Researcher: The target is a DUF503 domain-containing protein from Syntrophomonadaceae: MVVIYGKVELHLPYSQSLKEKRQVVKSISDRVRKRFNISIAEVAGHNLWQASTLGFSAVAKSYAETERFVQALKETLDLHDEEAHVIDFEYDYVGPQP

The starting binder is a nanobody, numbered sequentially along its chain: EVQLVESGGGLVQPGGSLRLSCAASGYTGSLYFMGWYRQAPGKGREFVAAIREDGGAYYADSVKGRFTISRDNSKNTVYLQMNSLRAEDTAVYYCAAGARGRAFFDYWGQGTQVTVSS

Folding the sequences together gives this model.
């Protein structure tokens, strides 16, 4: 059992309101949750029009499964590349190691 | 093969200025995003600034008002003008770039040293 957790720092260059920012964040979050059983939420930047930090975690049965999750998250972010840019993407693992 | 080559690093006194350049070669397409990161000894990599193909720029809070990013799309070259330099700006500065269709910086340079010291 491996738990992956991390954060994604986003810049949203075209957002001109909290509503617009939150709509983009919701779209990304909803799409990721549709593909994986994941906890994902905005953890910083709640009052910023053009910035957001998303925190995430998921339980996986192997490191290979965590890599598929990371790839899927990156693919989802790529679908929104004109709305949001990844400034930083960090993750780590906890739980019994191989 | 895509290559990013930084230049313009060096030693400078506090309050001084440097201009970094980064030229991309070997890429057949639009580098949608170009930017700069830095890494000081014993610290993690830190975002500095980035600029889109259309000229839209954004900065880390720690450098706003002191650093200016610009680019020349015809040369796939990004620049970082660094003014009012401080000791905490001492780091290896890395150029980064990303293609259209990617939310990430997939291409990275080797880095250029910037040292701010009396």
């Amino acid at each position: 059992m491996v738990v992956i957790y991390g954060k994604v720092e986003l810049h949203l260059p075209y957002s001109q309101s909290l509503k617009e920012k939150r709509q983009v964040v919701k779209s990304i979050s909803d799409r990721v949750r549709k593909r994986f059983n994941i906890s994902i939420a905005e953890v910083a930047g709640h009052n910023l029009w053009q910035a957001s930090t998303l925190g995430f975690s998921a339980v996986a049965k192997s490191y290979a499964e965590t890599e598929r999750f990371v790839q899927a998250l990156k693919e989802t972010l790529d679908l929104h590349d004109e709305e949001a840019h990844v400034i930083d993407f960090e993750y780590d693992y906890v739980g019994p190691q191989p | 093969e895509v290559q990013l080559v930084e230049s313009g690093g060096g030693l400078v006194q506090p309050g001084g200025s440097l201009r970094l350049s980064c030229a991309a070669s070997g890429y057949t397409g639009s580098l949608y995003f170009m930017g700069w990161y830095r890494q000081a000894p014993g610290k993690g990599r830190e975002f500095v600034a980035a600029i889109r193909e259309d000229g839209g720029a954004y900065y880390a809070d720690s450098v706003k008002g002191r650093f200016t990013i610009s680019r020349d799309n015809s040369k796939n070259t990004v620049y970082l003008q660094m003014n009012s330099l401080r000791a905490e700006d001492t780091a290896v500065y890395y150029c980064a770039a990303g293609a259209r269709g990617r939310a990430f910086f997939d291409y990275w340079g080797q880095g250029t040293q910037v040292t701010v010291s009396s």

How does it sit?

Modeller: All structures and outcomes here are computed, so effects on binding are informed guesses rather than measurements. The binder's CDR3 lies against a target helix carrying Lys74, Leu77, Asp78 and Asp81, and pairs backbones with the strand at Val86. CDR1 meets the target's His85, while CDR2 reaches its His11, Tyr14 and Ile87. Framework residues Tyr37 and Phe47 also meet that Ile87.

Researcher: What about Tyr58 to Phe in CDR2? The tyrosine rests against the target's His11 and Ile87.

Modeller: It ranks better and becomes the current lead. Phenylalanine keeps both contacts, so the hydroxyl seems dispensable, and a less polar ring may suit Ile87.

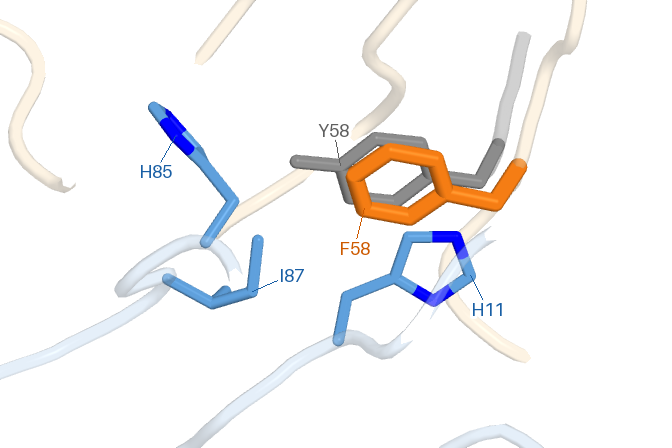
Tyr58 to Phe beside His11, His85 and Ile87, with the old side chain gray, the new one orange and target residues blue. Each close-up shows one of several predicted models, with close polar atoms joined by dashes; the text counts only contacts that most of the models share.

Researcher: Gly101 to Glu with Ala103 to Leu, in CDR3? Gly101's backbone hydrogen-bonds to the target's Asp81. Ala103 nestles against Leu77 and Asp81, its backbone bonding to Asp78, His85 and Val86.

Modeller: That candidate scores far below the lead, with no reliable placement. Glutamate might repel Asp81, or leucine might crowd the backbone pairing.

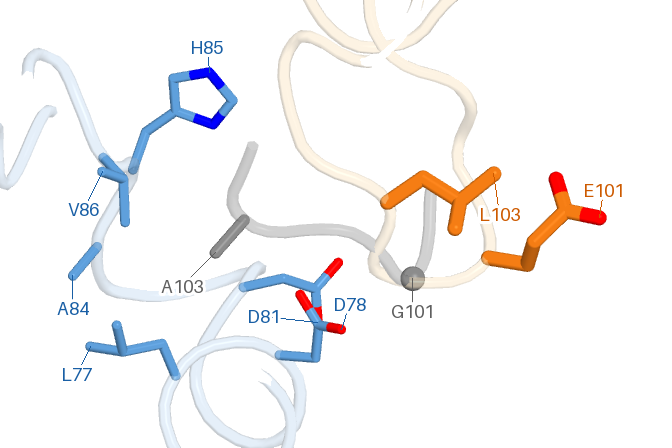
Gly101 to Glu and Ala103 to Leu, overlaid on the earlier pose near Leu77, Asp81 and Val86.

Researcher: Arg52 to Gly with Phe104 to Gln? In CDR2, Arg52 touches the target's Pro13 and hydrogen-bonds to Tyr14. In CDR3, Phe104 sits against Lys74, Leu77, Val86 and Phe89.

Modeller: It ranks far worse, and its position is uncertain. Glycine has no side chain to offer, and polar glutamine probably suits that largely hydrophobic patch poorly.

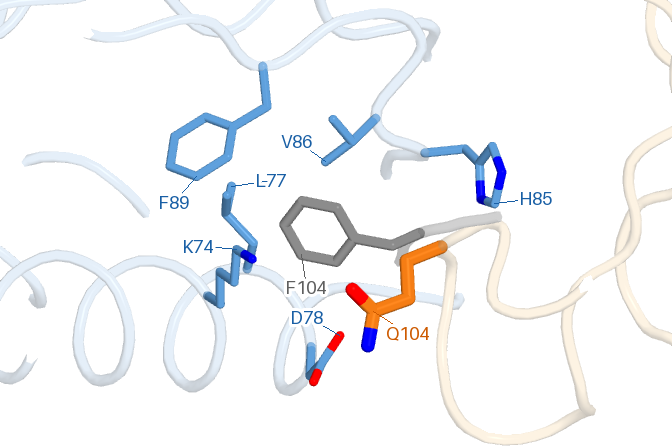
Phe104 to Gln, overlaid on the earlier pose near Lys74, Leu77, Val86 and Phe89.

Researcher: Asp54 to Glu alone? This CDR2 aspartate hydrogen-bonds to the target's Tyr14.

Modeller: The candidate ranks far worse, without a trustworthy pose. The charge is unchanged, so length probably matters, for reaching Tyr14 or shaping the loop.

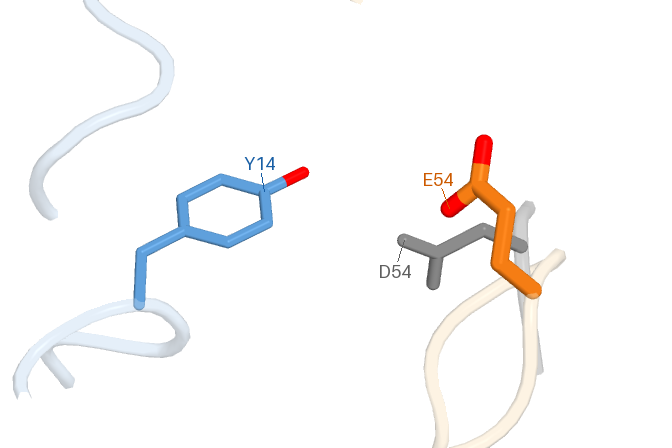
Asp54 to Glu beside Tyr14.

Researcher: Tyr32 to Phe with Gly101 to Ala? In the lead, CDR1's Tyr32 only grazes the target's Asp81 and Glu82, while Gly101 bonds to Asp81.

Modeller: These score far below the lead and leave the docking unresolved. The hydroxyl may matter, or CDR3 may need glycine's backbone freedom.

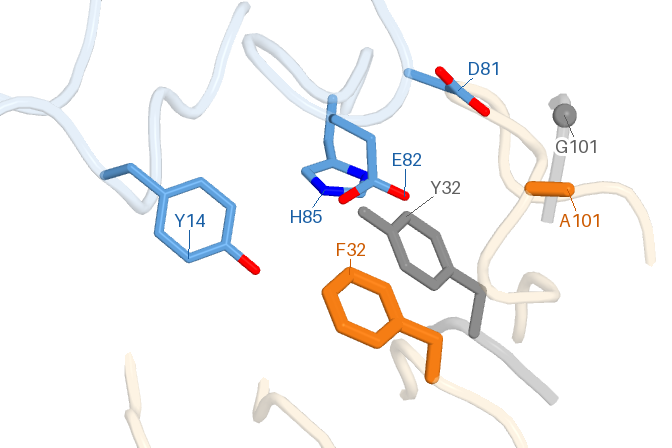
Tyr32 to Phe and Gly101 to Ala near Tyr14, Asp81, Glu82 and His85.

Researcher: Asp54 to Asn, at the bond to the target's Tyr14, with Phe104 to Val, on the patch around Leu77?

Modeller: The pair ranks far worse, and no dependable complex emerges. Asparagine drops the charge, and valine probably covers too little of the patch. Either could be responsible.

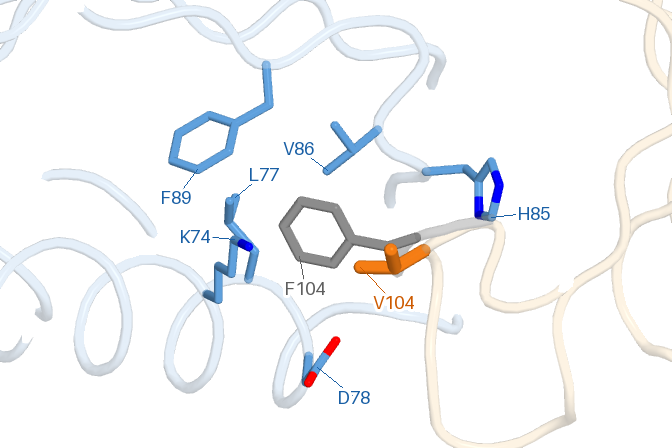
Phe104 to Val, overlaid on the earlier pose near Leu77, Val86 and Phe89.

Researcher: Arg52 to Leu with Asp54 to Tyr? Both original residues hydrogen-bond to the target's Tyr14.

Modeller: This ranks worse. Leu52 still lies against Pro13 and Tyr14, but Tyr54 only brushes Tyr14. Losing the hydrogen bonds is a plausible cause.

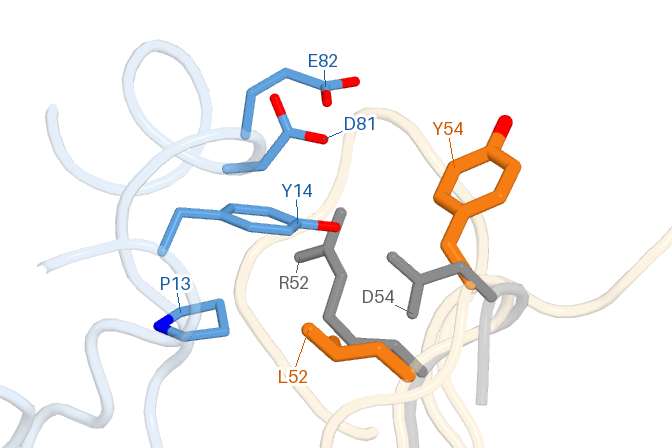
Arg52 to Leu and Asp54 to Tyr near Pro13 and Tyr14.

Researcher: Phe58 to Leu with Arg100 to Ile? Phe58 covers the target's His11 and Ile87, and CDR3's Arg100 skims Asp81 and Glu82.

Modeller: It scores below the lead. Leu58 keeps the same partners, and Ile100 just grazes Asp81. Leucine may cover less surface, and isoleucine gives up a positive charge near acidic residues.

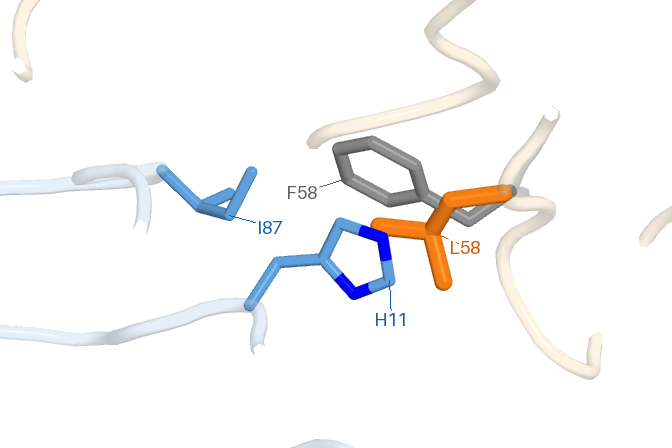
Phe58 to Leu beside His11 and Ile87.

Researcher: Arg52 to Tyr with Phe105 to Leu? Arg52 meets the target's Pro13 and Tyr14, and CDR3's Phe105 leans on His85.

Modeller: It ranks about level, so the lead stays. Tyr52 hydrogen-bonds to His11 and lies against His11, Pro13 and His85. Leu105 has no lasting contact, though the binder's Tyr32 now meets His85. Gains and losses may cancel.

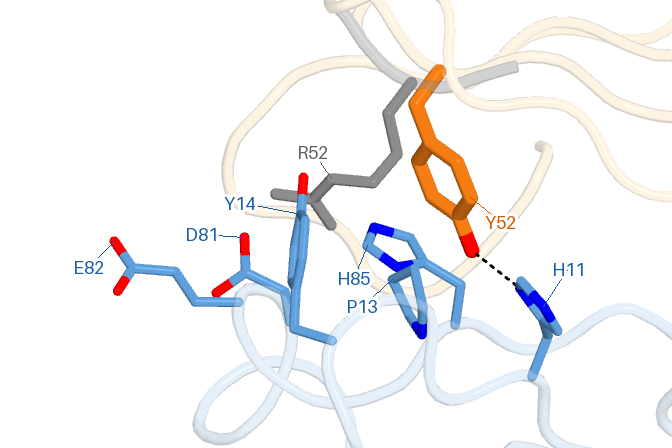
Arg52 to Tyr near His11, Pro13, Tyr14 and His85.

Researcher: Phe33 to Leu with Phe58 to Leu? CDR1's Phe33 touches the target's His85, and Phe58 touches His11 and Ile87.

Modeller: The candidate ranks worse. Both leucines keep those partners, so the contacts don't explain it. Leu58 recurs in a lower-ranked candidate, which makes it a suspect.

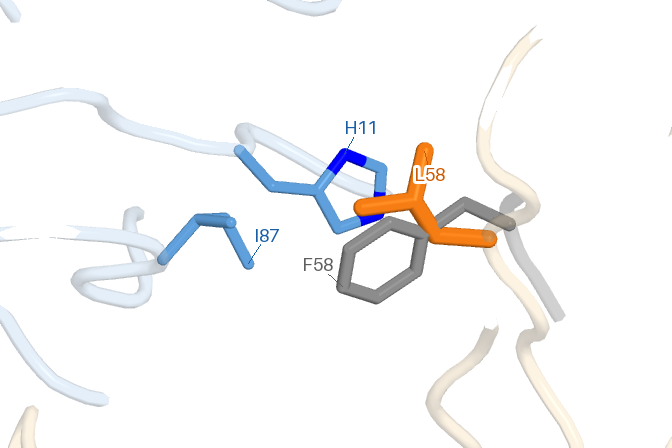
Phe58 to Leu against His11 and Ile87.

Researcher: Phe33 to Ile, again at the target's His85, with Arg102 to Ser? That CDR3 arginine forms a salt bridge with Asp78.

Modeller: This ranks better and becomes the current lead. Ile33 keeps the His85 contact, while Ser102 loses the bridge and only skims Asp78, Asp81 and His85. The binder's Arg52 leaves Tyr14 and hydrogen-bonds to His11. Isoleucine may fit better, but neither mutation is isolated.

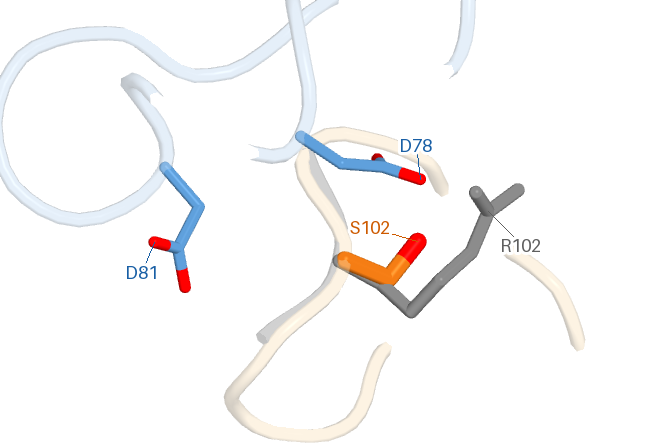
Arg102 to Ser near Asp78 and Asp81.

Researcher: Asp54 to Trp with Phe58 to His? Those positions hold the target's Tyr14, and its His11 and Ile87, respectively.

Modeller: They score far below the lead, with no credible placement. Tryptophan cannot mimic a small carboxylate, and histidine may be too polar beside Ile87.

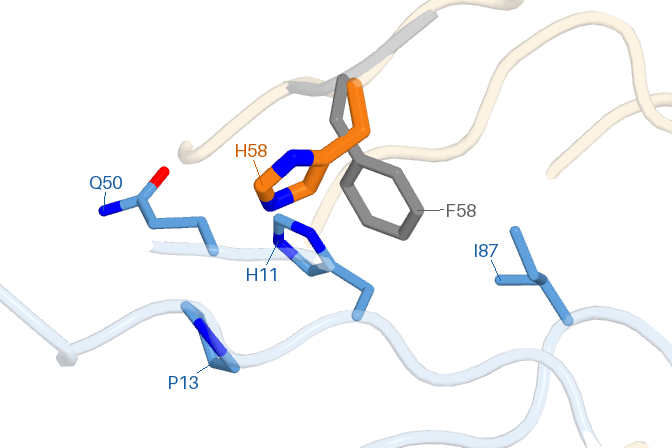
Phe58 to His, overlaid on the earlier pose near His11, Pro13 and Ile87.

Researcher: Arg52 to Leu with Phe104 to Lys? Arg52 now meets the target's His11 and Pro13, and Phe104 still covers the Leu77 patch.

Modeller: It ranks far worse, and the pose is unreliable. Leucine cannot hydrogen-bond to His11, and lysine would bring a charge onto hydrophobic surface beside Lys74, which is probably costly.

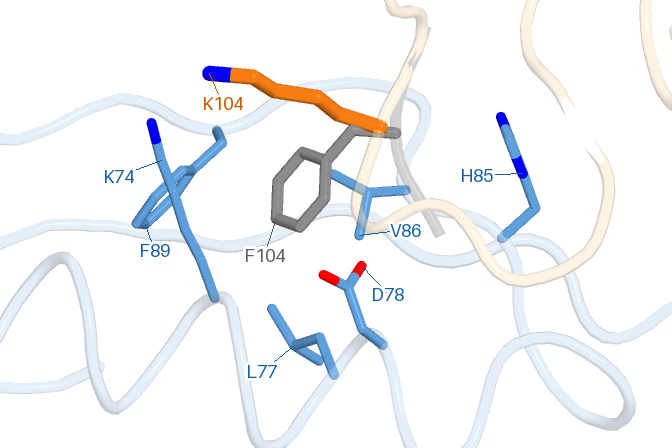
Phe104 to Lys, overlaid on the earlier pose near Lys74, Leu77, Val86 and Phe89.

Researcher: Tyr32 to Lys alone? It makes only glancing contact with the target's Tyr14 and Asp81.

Modeller: That ranks far worse, with no settled position. Such light contacts don't explain the drop. Tyrosine may support the binder's own loops.

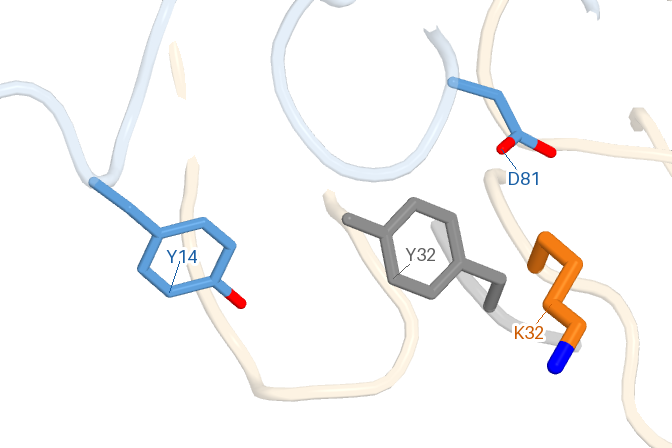
Tyr32 to Lys near Tyr14 and Asp81.

Researcher: Arg52 to Tyr with Ser102 to Arg? Arg52 bonds to the target's His11 and touches Pro13, while Ser102 brushes Asp78, Asp81 and His85.

Modeller: This scores far above the lead and replaces it. Tyr52 keeps the His11 hydrogen bond and lays its ring against His11, Pro13 and His85, while Arg102 restores the Asp78 salt bridge. Both plausibly help. Unlike the earlier Tyr52 candidate, this one has Ile33 and retains Phe105.

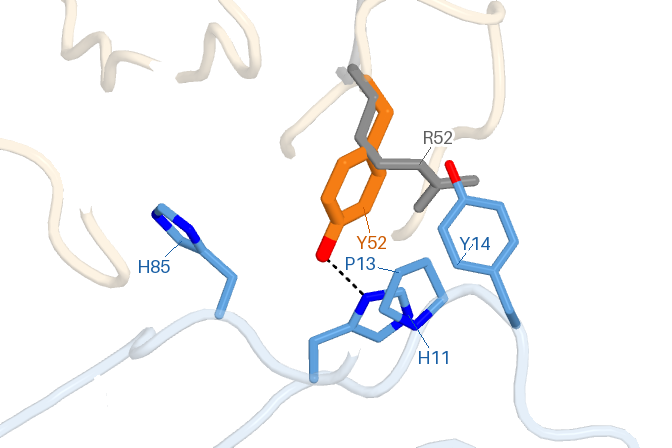
Arg52 to Tyr beside His11, Pro13, Tyr14 and His85.

Researcher: Asp54 to Gly with Phe104 to Tyr? Asp54 still bonds to the target's Tyr14, and Phe104 meets Lys74, Leu77, Val86 and Phe89.

Modeller: The pair ranks worse. Gly54 loses contact. Tyr104 bonds to Lys74's backbone and gains Asp78, but leaves Phe89. The binder's Tyr52 also loses His85, and Ala103 loses Leu77. The new bond apparently cannot offset these losses.

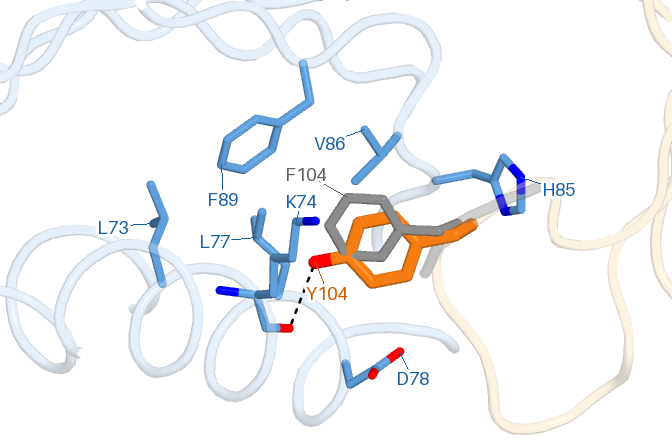
Phe104 to Tyr near Lys74, Leu77, Asp78, Val86 and Phe89.

Researcher: Phe58 to Leu, by the target's His11 and Ile87, with Ala103 to Arg? Ala103 tucks against Leu77 and Asp81 and makes the backbone pairing.

Modeller: It scores far below the lead. Leu58 keeps its partners. Arg103 keeps the pairing and reaches Ile28, His80, Ala84 and the backbones of Leu77 and Leu79, but nears the target's Arg31. The binder's Gly101 loses its Asp81 bond, and Tyr52 loses His85. Repulsion and crowding may add to any cost from Leu58.

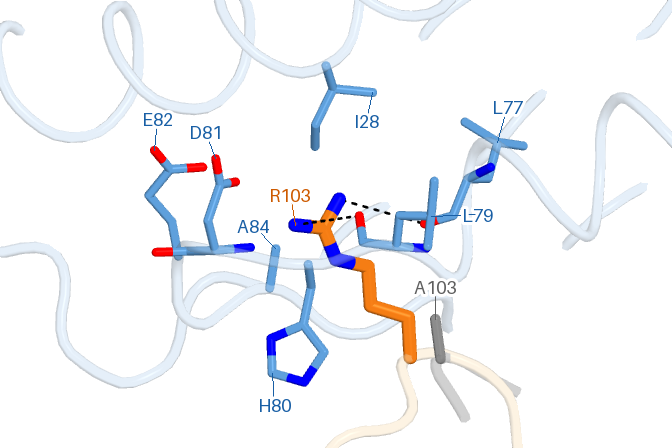
Ala103 to Arg near Ile28, Leu77, Leu79, His80 and Ala84.

Researcher: Arg102 to Trp with Phe105 to Tyr? Arg102 bridges to the target's Asp78, and Phe105 rests on His85.

Modeller: This ranks far worse, with no convincing pose. An earlier lead did without the bridge, so tryptophan's bulk or the added hydroxyl may be the trouble.

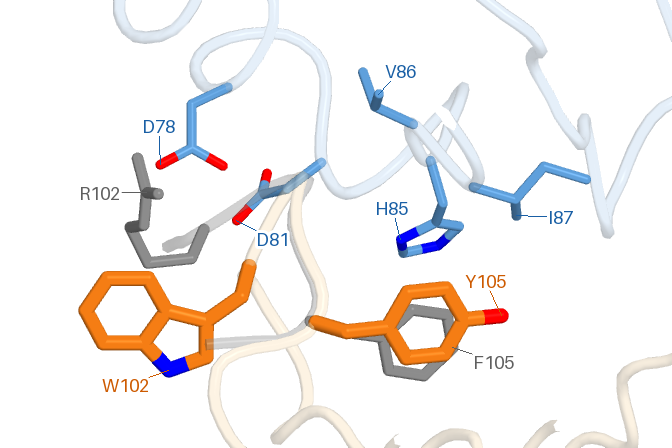
Arg102 to Trp and Phe105 to Tyr near Asp78, Asp81 and His85.

Researcher: Which design is best overall?

Modeller: The one carrying Phe33 to Ile, Arg52 to Tyr and Tyr58 to Phe, with Arg102 restored. It ranks far better than the start, with a confidently predicted interface. Its sequence is: EVQLVESGGGLVQPGGSLRLSCAASGYTGSLYIMGWYRQAPGKGREFVAAIYEDGGAFYADSVKGRFTISRDNSKNTVYLQMNSLRAEDTAVYYCAAGARGRAFFDYWGQGTQVTVSS

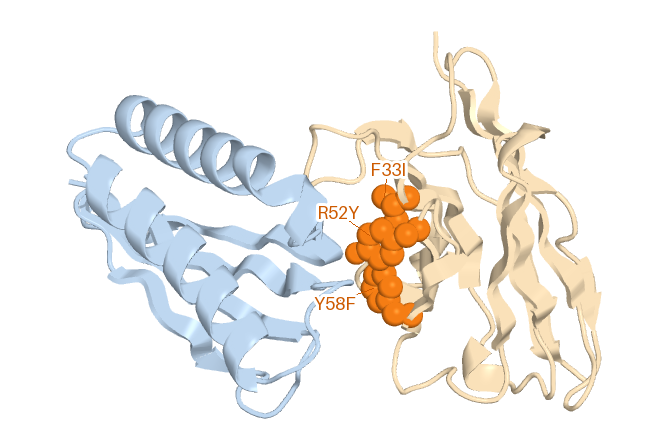
The final complex, with the target pale blue, the binder pale orange and side chains that differ from the start as orange spheres.

Researcher: What does this target want from a binder?

Modeller: In CDR3, the predictions favor Phe104 on the target's Leu77, Val86 and Phe89, with small Gly101 and Ala103 allowing close backbone bonds. Arg100 and Arg102 complement the target's Glu82 and Asp78, though Ser102 is tolerated.

Along the strands, they favor Tyr52 at the target's His11, Ile33 and Phe105 at His85, and Phe58 at Ile87 alongside framework Tyr37 and Phe47. Short, acidic Asp54 suits the target's Tyr14.

They disfavor replacing Asp54 with Glu, or Tyr32 with Lys. Side chains at 101, bulk at 103, leucine at 58, and smaller or more polar residues at 104 also look best avoided, though that evidence comes only from paired mutations.